Target, an L,D-TPase catalytic domain-containing protein from Cyanophyceae: MFKYWQTISSVFVTTLFLSAFSGWINLINSDVAIAQTASRSVRNQDIERLKRSGQRWIEIRLRSQRLLAWQGNRLVYAVVVSTGKSATPTPTGIFNIQTKHPTARMQGEDYNVPDVPHVMYYSGNYGIHGAYWHRSFGIPISHGCTNVAPDHAAWLYRWASVGTPVVVR

Starting nanobody, numbered sequentially along the chain: EVQLVESGGGLVQPGGSLTLSCAASGFTFSSSIMAWYRQAPGKKRELVAAISPDGSTYYMDSVKGRFTISRDNAKNSVYLQMNSLRAEDTAVYYCARIDPYSGGKISWGQGTLVTVSS

Folding the sequences together gives this model.
């Protein structure tokens, strides 16, 4: 389950002057979430809450390489995607779309892709976007983002809003 | 050194068609992402269409269904078939090579002017 956290860890150094220490962890967690997002388990109750809410939400299923778009408990769209490869995995958890960009440059240590279409970031540099440079949908090959065929990415981009929940499991 | 030479631009009436061509040399064409960009006066250069080595294509929303990008690896050439042209398609069109794995460098041709006007 908690592969990373030491959530506690950070904690208890801590304790020492710990009056505010929980706060330290919180601040650090914010920075870590921006730079590198830690995986969290997704509970059935979280899924059920989204289904009962009637809101639009996105589910990314890593094992099957599928993205599902939901309105409450009604499936409205489903598409094969490509998520992070084993060396650069897509973190699991519950997130929400933070920013949307018609196009963006996406770069890391060994890649730099200009004019990436229909970009929606949901956790730091992790996002859902179109991929015009490959057809490897169904195979986890990315550096952590969810790659979607451009036409499907356009549909998702028009359908989703800032604040739309994104569940990765 | 990369060379990209566009041709096929010109004056055309609304609703008309043009085919742009780009002859490429100086790199391994069959493994490169090729693209067409355009730039209207006073506007930023924008990606119009792209085609990957494995044949995947991308089109900007405003040209989808009207434009078709294709490549001929034997001739080191990339094409843009433009149908149902509109006044807003008026721009200088640039052939481009995109290298996402070497710093994201875009190599540009000199451009060919397309004017859509009655």
């Amino acid at each position: 389950m908690f592969k990373y956290w030491q959530t506690i860890s950070s904690v208890f150094v801590t304790t020492l002057f710990l009056s505010a220490f929980s706060g330290w962890i919180n601040l650090i967690n914010s920075d870590v979430a921006i730079a590198q997002t830690a995986s969290r388990s997704v509970r059935n109750q979280d899924i059920e809450r989204l289904k009962r809410s009637g809101q639009r939400w996105i589910e990314i299923r890593l094992r099957s390489q599928r993205l599902l778009a939901w309105q409450g408990n009604r499936l409205v769209y489903a598409v094969v995607v490509s998520t992070g490869k084993s060396a650069t995995p897509t973190p699991t958890g519950i997130f929400n779309i933070q920013t949307k960009h018609p196009t963006a440059r996406m770069q890391g240590e060994d890649y730099n892709v200009p004019d990436v279409p229909h970009v929606m970031y949901y956790s730091g540099n992790y996002g859902i976007h179109g991929a015009y440079w490959h057809r490897s949908f169904g195979i986890p090959i990315s550096h952590g983002c969810t790659n979607v065929a451009p036409d499907h990415a356009a549909w998702l981009y028009r359908w989703a809003s800032v604040g739309t929940p994104v569940v990765v499991r | 050194e990369v060379q990209l030479v566009e041709s096929g631009g010109g004056l055309v009436q609304p609703g008309g068609s043009l085919t742009l061509s780009c002859a490429a040399s100086g790199f391994t064409f069959s493994s490169s992402i090729m693209a067409w960009y355009r730039q209207a006066p006073g506007k930023k250069r924008e990606l119009v269409a792209a085609i990957s080595p494995d044949g995947s294509t991308y089109y900007m929303d405003s040209v989808k269904g009207r434009f078709t990008i294709s490549r001929d690896n034997a001739k080191n050439s990339v094409y843009l078939q433009m149908n149902s042209l509109r006044a807003e398609d008026t721009a200088v069109y640039y052939c481009a090579r995109i290298d996402p794995y070497s710093g994201g460098k875009i190599s540009w041709g000199q451009g060919t002017l397309v004017t859509v006007s009655s």

The structures and effects on binding described here are a prediction model's estimates, presumably reasonable but never measured.

The first trial introduced G103H into the binder's CDR3, and binding was predicted to weaken. The glycine had made a backbone hydrogen bond to target N112, whereas the histidine variant could not be placed on the target with confidence. A bulky ring may have crowded the loop or altered its shape.

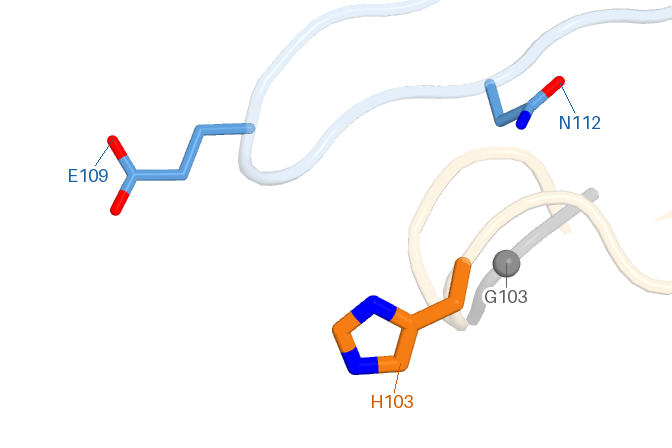
G103H beside target E109 and N112, with the old side chain in gray, the new one in orange and target residues in blue. Here and below, any dashes link polar atoms that lie close in one sampled model; a bond that most other predictions lack is treated as absent in the text.

The G103A variant's predicted engagement with the target also faded. Even a methyl group left the binding mode uncertain, which suggested that the loop depended on glycine's small size or its unusual range of backbone angles. The starting design remained the current lead.

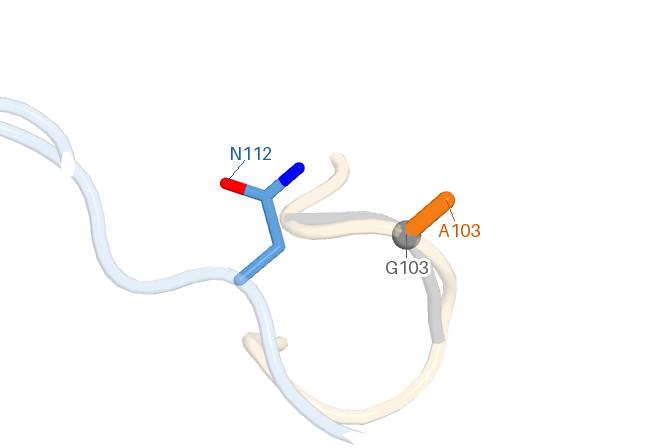
G103A near target N112, with the variant laid onto the earlier design's pose.

Predicted binding with Y58W/G103A worsened. Binder Y58, in CDR2, had rested against target P117, Y132 and P150, but the double variant gave no reliable complex. Since G103A had done the same alone, the effect of the tryptophan could not be judged.

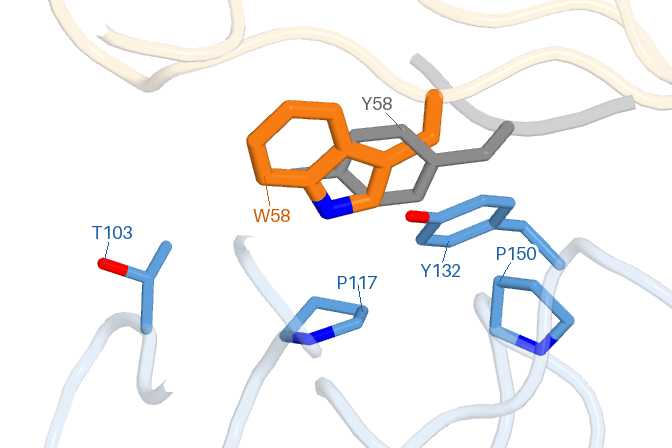
Y58W with target T103, P117, Y132 and P150.

When I33V was introduced into CDR1, binding was predicted to improve, and the variant became the current lead. Valine lay against target Y132 and W133 just as isoleucine had, while binder S56 lost its hydrogen bond to the backbone of target H134. These contacts did not explain the gain, though a shorter hydrophobic side chain may have fitted the aromatic pair more comfortably.

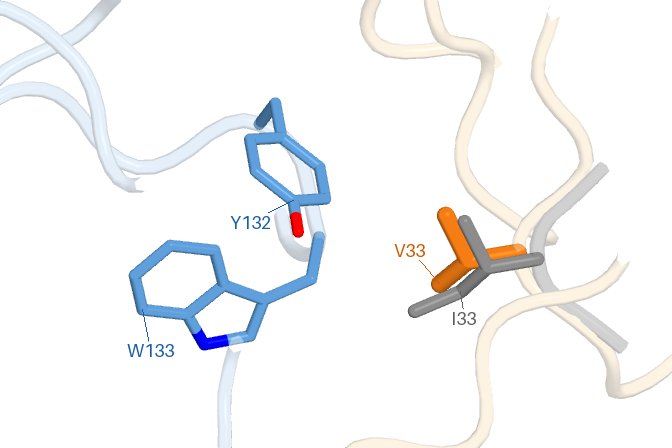
I33V with target Y132 and W133.

The S56G variant's modelled engagement intensified greatly, and this CDR2 swap joined I33V in the current lead. Serine had pressed against target R135, whereas glycine only grazed that residue and target Y132. Having already lost its hydrogen bond, the serine hydroxyl may have been costly to bury, since a polar group that gives up water usually needs another partner.

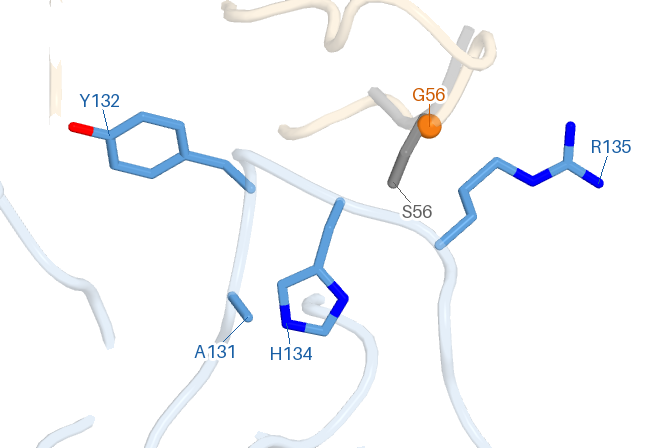
S56G with target A131, Y132, H134 and R135.

Computed binding with D54K worsened sharply. This CDR2 aspartate had sat against target H134 and R135 and formed hydrogen bonds with the arginine, including to its backbone. With lysine, no convincing arrangement emerged. The swap probably removed a well-placed acceptor while bringing a positive charge close to another.

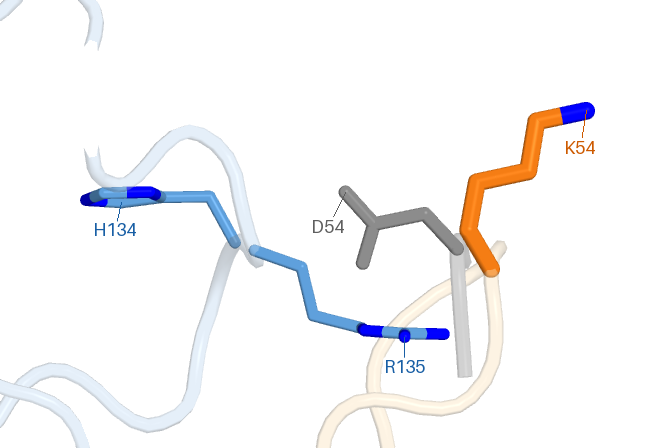
D54K near target H134 and R135, with the variant laid onto the earlier design's pose.

When D54Y was introduced instead, binding was again predicted to weaken greatly. The nanobody adopted a different pose, in which its Y54 met target D46, L50, I94 and P165 and made a backbone hydrogen bond to that aspartate. These contacts more likely signalled a lost binding mode than a useful alternative. As tyrosine is neutral, charge repulsion alone could not account for both results at this position.

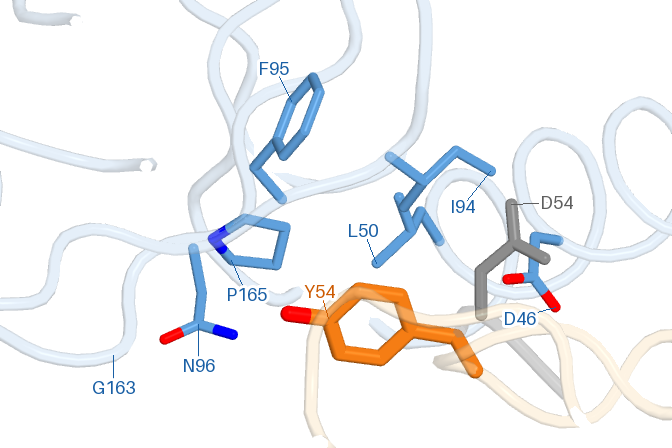
D54Y near target D46, L50, I94 and P165, with the old binder laid onto the new pose.

The G56D variant's predicted engagement faded steeply. Where glycine had brushed target Y132 and R135, aspartate left the complex without a dependable structure. The nearby arginine might have seemed a natural partner, but a carboxylate here probably lost more by shedding water than it could recover.

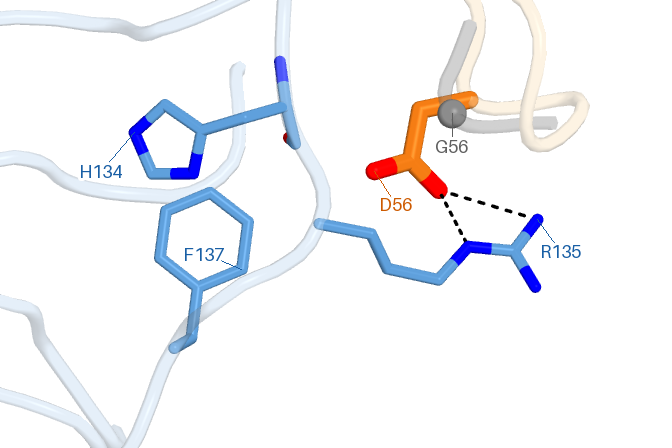
G56D with target H134, R135 and F137.

Modelled binding with G56Y also worsened greatly. Tyrosine made fuller contact than glycine, leaning on target R135 and P150, but binder D54 lost its hydrogen bonds to that arginine. The rigid ring appeared to make room for itself at its neighbour's expense.

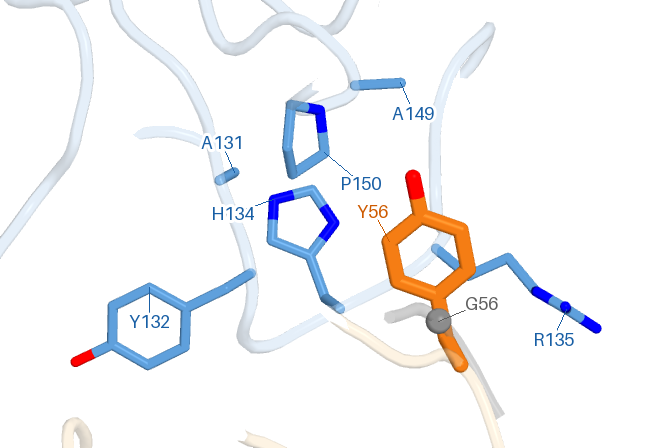
G56Y with target Y132, H134, R135 and P150.

When Y101K was introduced into CDR3, binding was expected to weaken. Tyrosine had skimmed target D110, Y111 and W133, and lysine kept only a faint contact with the aspartate. No salt bridge appeared, so the opposite charges seemed to offer little compensation.

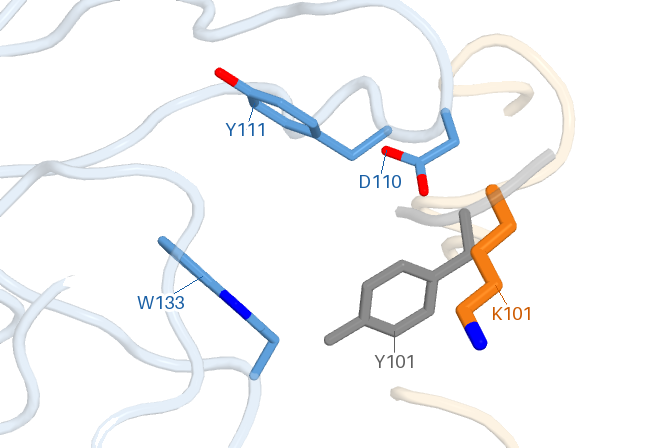
Y101K with target D110, Y111 and W133.

The Y101G variant's computed engagement faded as well. Glycine stayed in light contact with target D110, Y111 and N112, so the contacts said little about the loss. Removing the side chain may have made the loop too flexible.

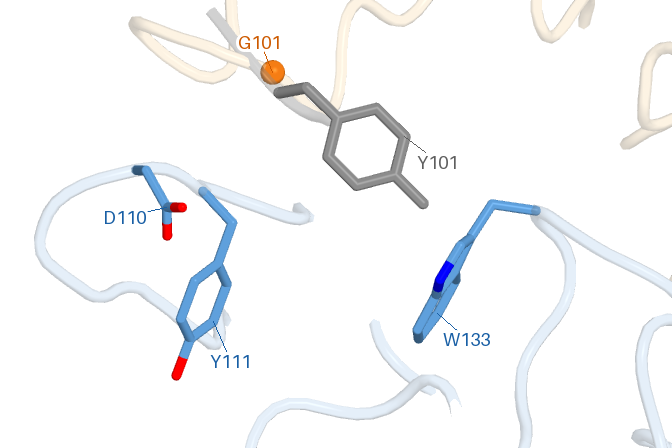
Y101G with target D110, Y111 and W133.

Predicted binding with G56D/Y101I worsened by a wide margin. Both binder positions had touched the target only lightly, yet the variant found no trustworthy placement. G56D alone had been enough for a large loss, leaving the part played by isoleucine unknown.

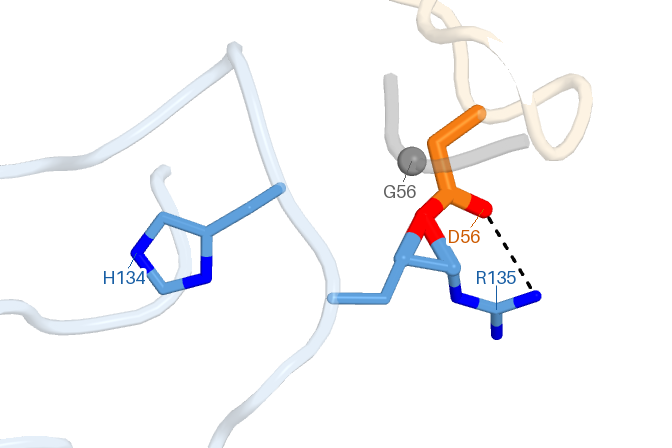
G56D with target H134 and R135.

When G104D was introduced into CDR3, binding was predicted to stay about the same, and the swap was not kept. Glycine had grazed target R105, N112 and P114, while aspartate made no lasting contact. Binder P100 gained contact with target W133, and binder G103 lost its backbone hydrogen bond to target N112. These changes may have offset each other.

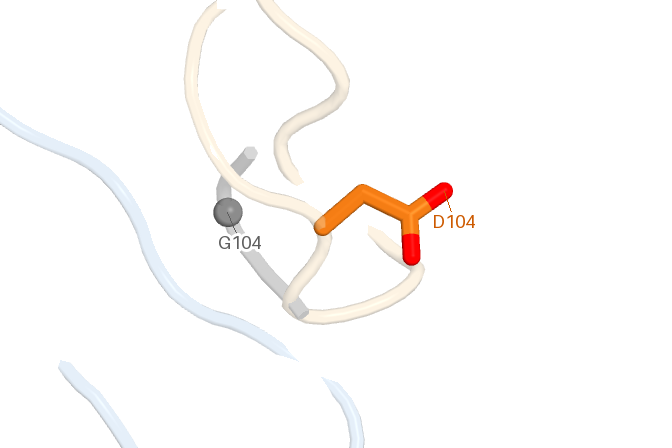
G104D, with the old binder laid onto the new pose and no target residue close enough to be drawn.

The G56M/T57I variant's predicted engagement intensified, and both swaps entered the current lead. In place of glycine's glancing contacts, methionine nestled among target Y132, H134, R135, F137 and P150. Binder I57, like the threonine before it, scarcely reached target P150. A flexible, nonpolar chain plausibly filled a space unsuited to a rigid ring or a charge, although neither swap was tried alone and the gain belonged to the pair.

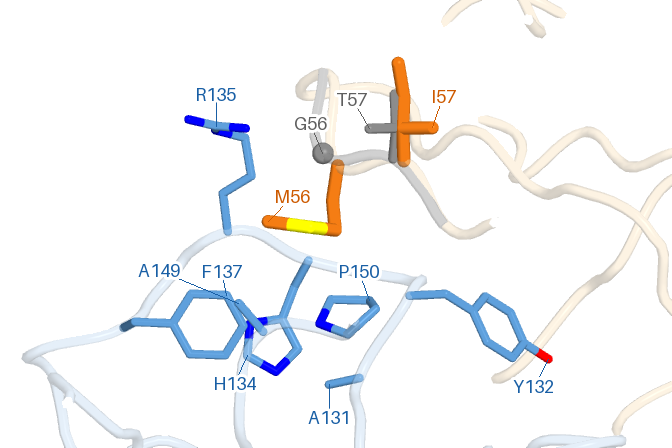
G56M/T57I with target Y132, H134, R135, F137 and P150.

Computed binding with I106T improved, and this swap was also carried forward. Isoleucine had rested on target P114, which threonine only brushed. Elsewhere in CDR3, binder S102 settled against target D110 and formed a backbone-to-backbone hydrogen bond with it, while binder G103 lost its bond to target N112. The benefit seemed to come from a shift of the loop more than from the threonine's own contact.

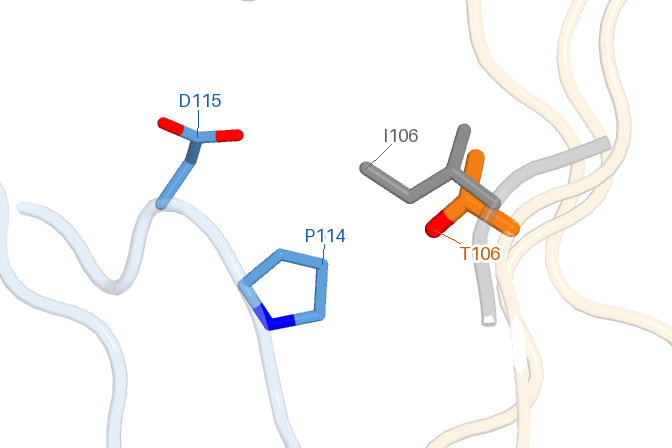
I106T with target P114 and D115.

When P100A was introduced into CDR3, binding was predicted to weaken. Alanine preserved both the backbone hydrogen bond with target N112 and the contact with target W133, but binder S102 lost its hydrogen bond and packing with target D110. Proline restricts the backbone, and it probably held this stretch in a shape that brought S102 to the target.

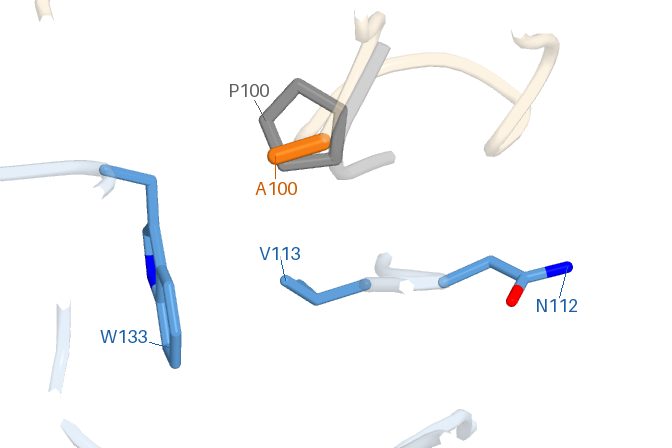
P100A with target N112, V113 and W133.

The Y101N variant's modelled engagement remained about steady, and the current lead kept its tyrosine. Either residue lightly touched target D110, Y111 and N112. An aromatic ring therefore seemed dispensable. A neutral polar side chain may have been enough, although lysine and glycine had been tried in an earlier background.

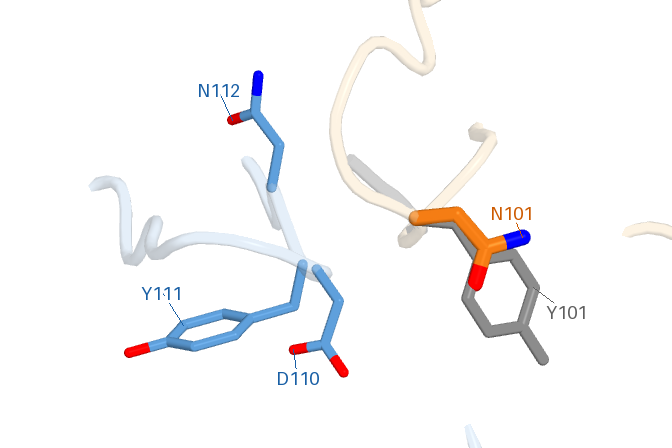
Y101N with target D110, Y111 and N112.

Predicted binding with M56D worsened greatly. Methionine's close packing gave way to marginal contacts with target A131, Y132, H134, R135, F137 and P150, and binder S102 lost its backbone hydrogen bond with target D110. As with G56D, a short, charged side chain appeared ill suited to this largely nonpolar patch, even with binder I57 present.

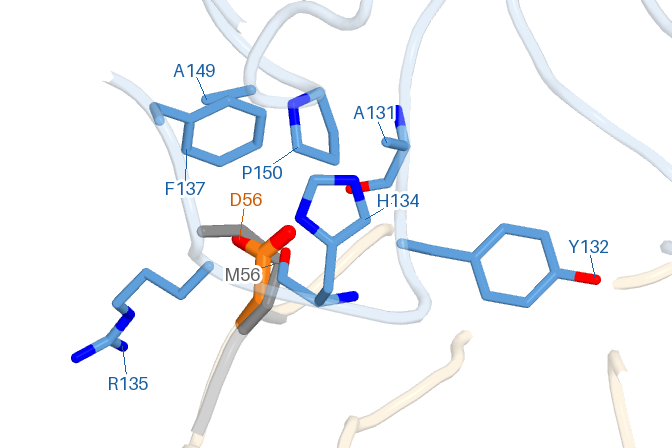
M56D with target Y132, H134, R135, F137 and P150.

The best design overall carried I33V/S56M/T57I/I106T. It was predicted to bind far better than the starting nanobody, through a confidently modelled interface.

Final nanobody: EVQLVESGGGLVQPGGSLTLSCAASGFTFSSSVMAWYRQAPGKKRELVAAISPDGMIYYMDSVKGRFTISRDNAKNSVYLQMNSLRAEDTAVYYCARIDPYSGGKTSWGQGTLVTVSS

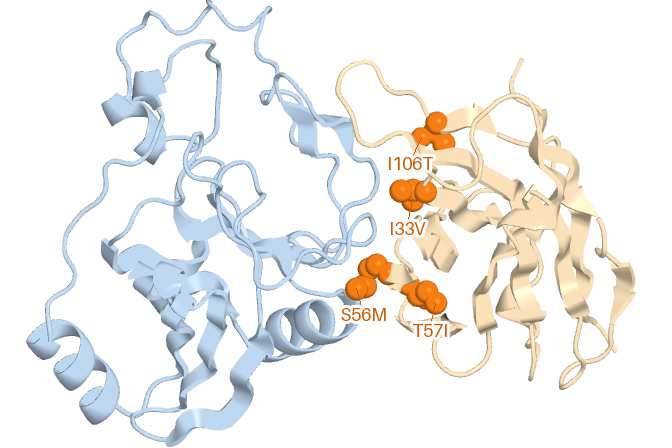
The whole final complex, with the target in pale blue, the binder in pale orange and the side chains that differ from the start as orange spheres.

Taken together, the predictions favored a binder that surrounded target Y132 and W133 with mostly nonpolar side chains. Binder V33, L47, A50, M56, Y58 and I98 met the tyrosine, while V33, S52 and P100 met the tryptophan. The framework added a hydrogen bond from binder Y37 to target D115 and a salt bridge from binder K64 to target D151, though neither was varied.

In the binder's CDR1 and CDR2, the predictions preferred valine to isoleucine at 33, and aspartate at 54, where it bonded to the backbone of target R135. Position 56 did best with flexible, nonpolar methionine, accompanied by isoleucine at 57, and next best with glycine. In CDR3, loop shape seemed to matter most: proline at 100, glycine at 103 and threonine at 106 went with backbone pairing to target D110 and N112, while position 101 accepted tyrosine or asparagine. The predictions weighed most heavily against lysine or tyrosine at binder position 54 and aspartate or tyrosine at 56, and also disfavored serine at 56, alanine at 100, lysine or glycine at 101, and alanine or histidine at 103.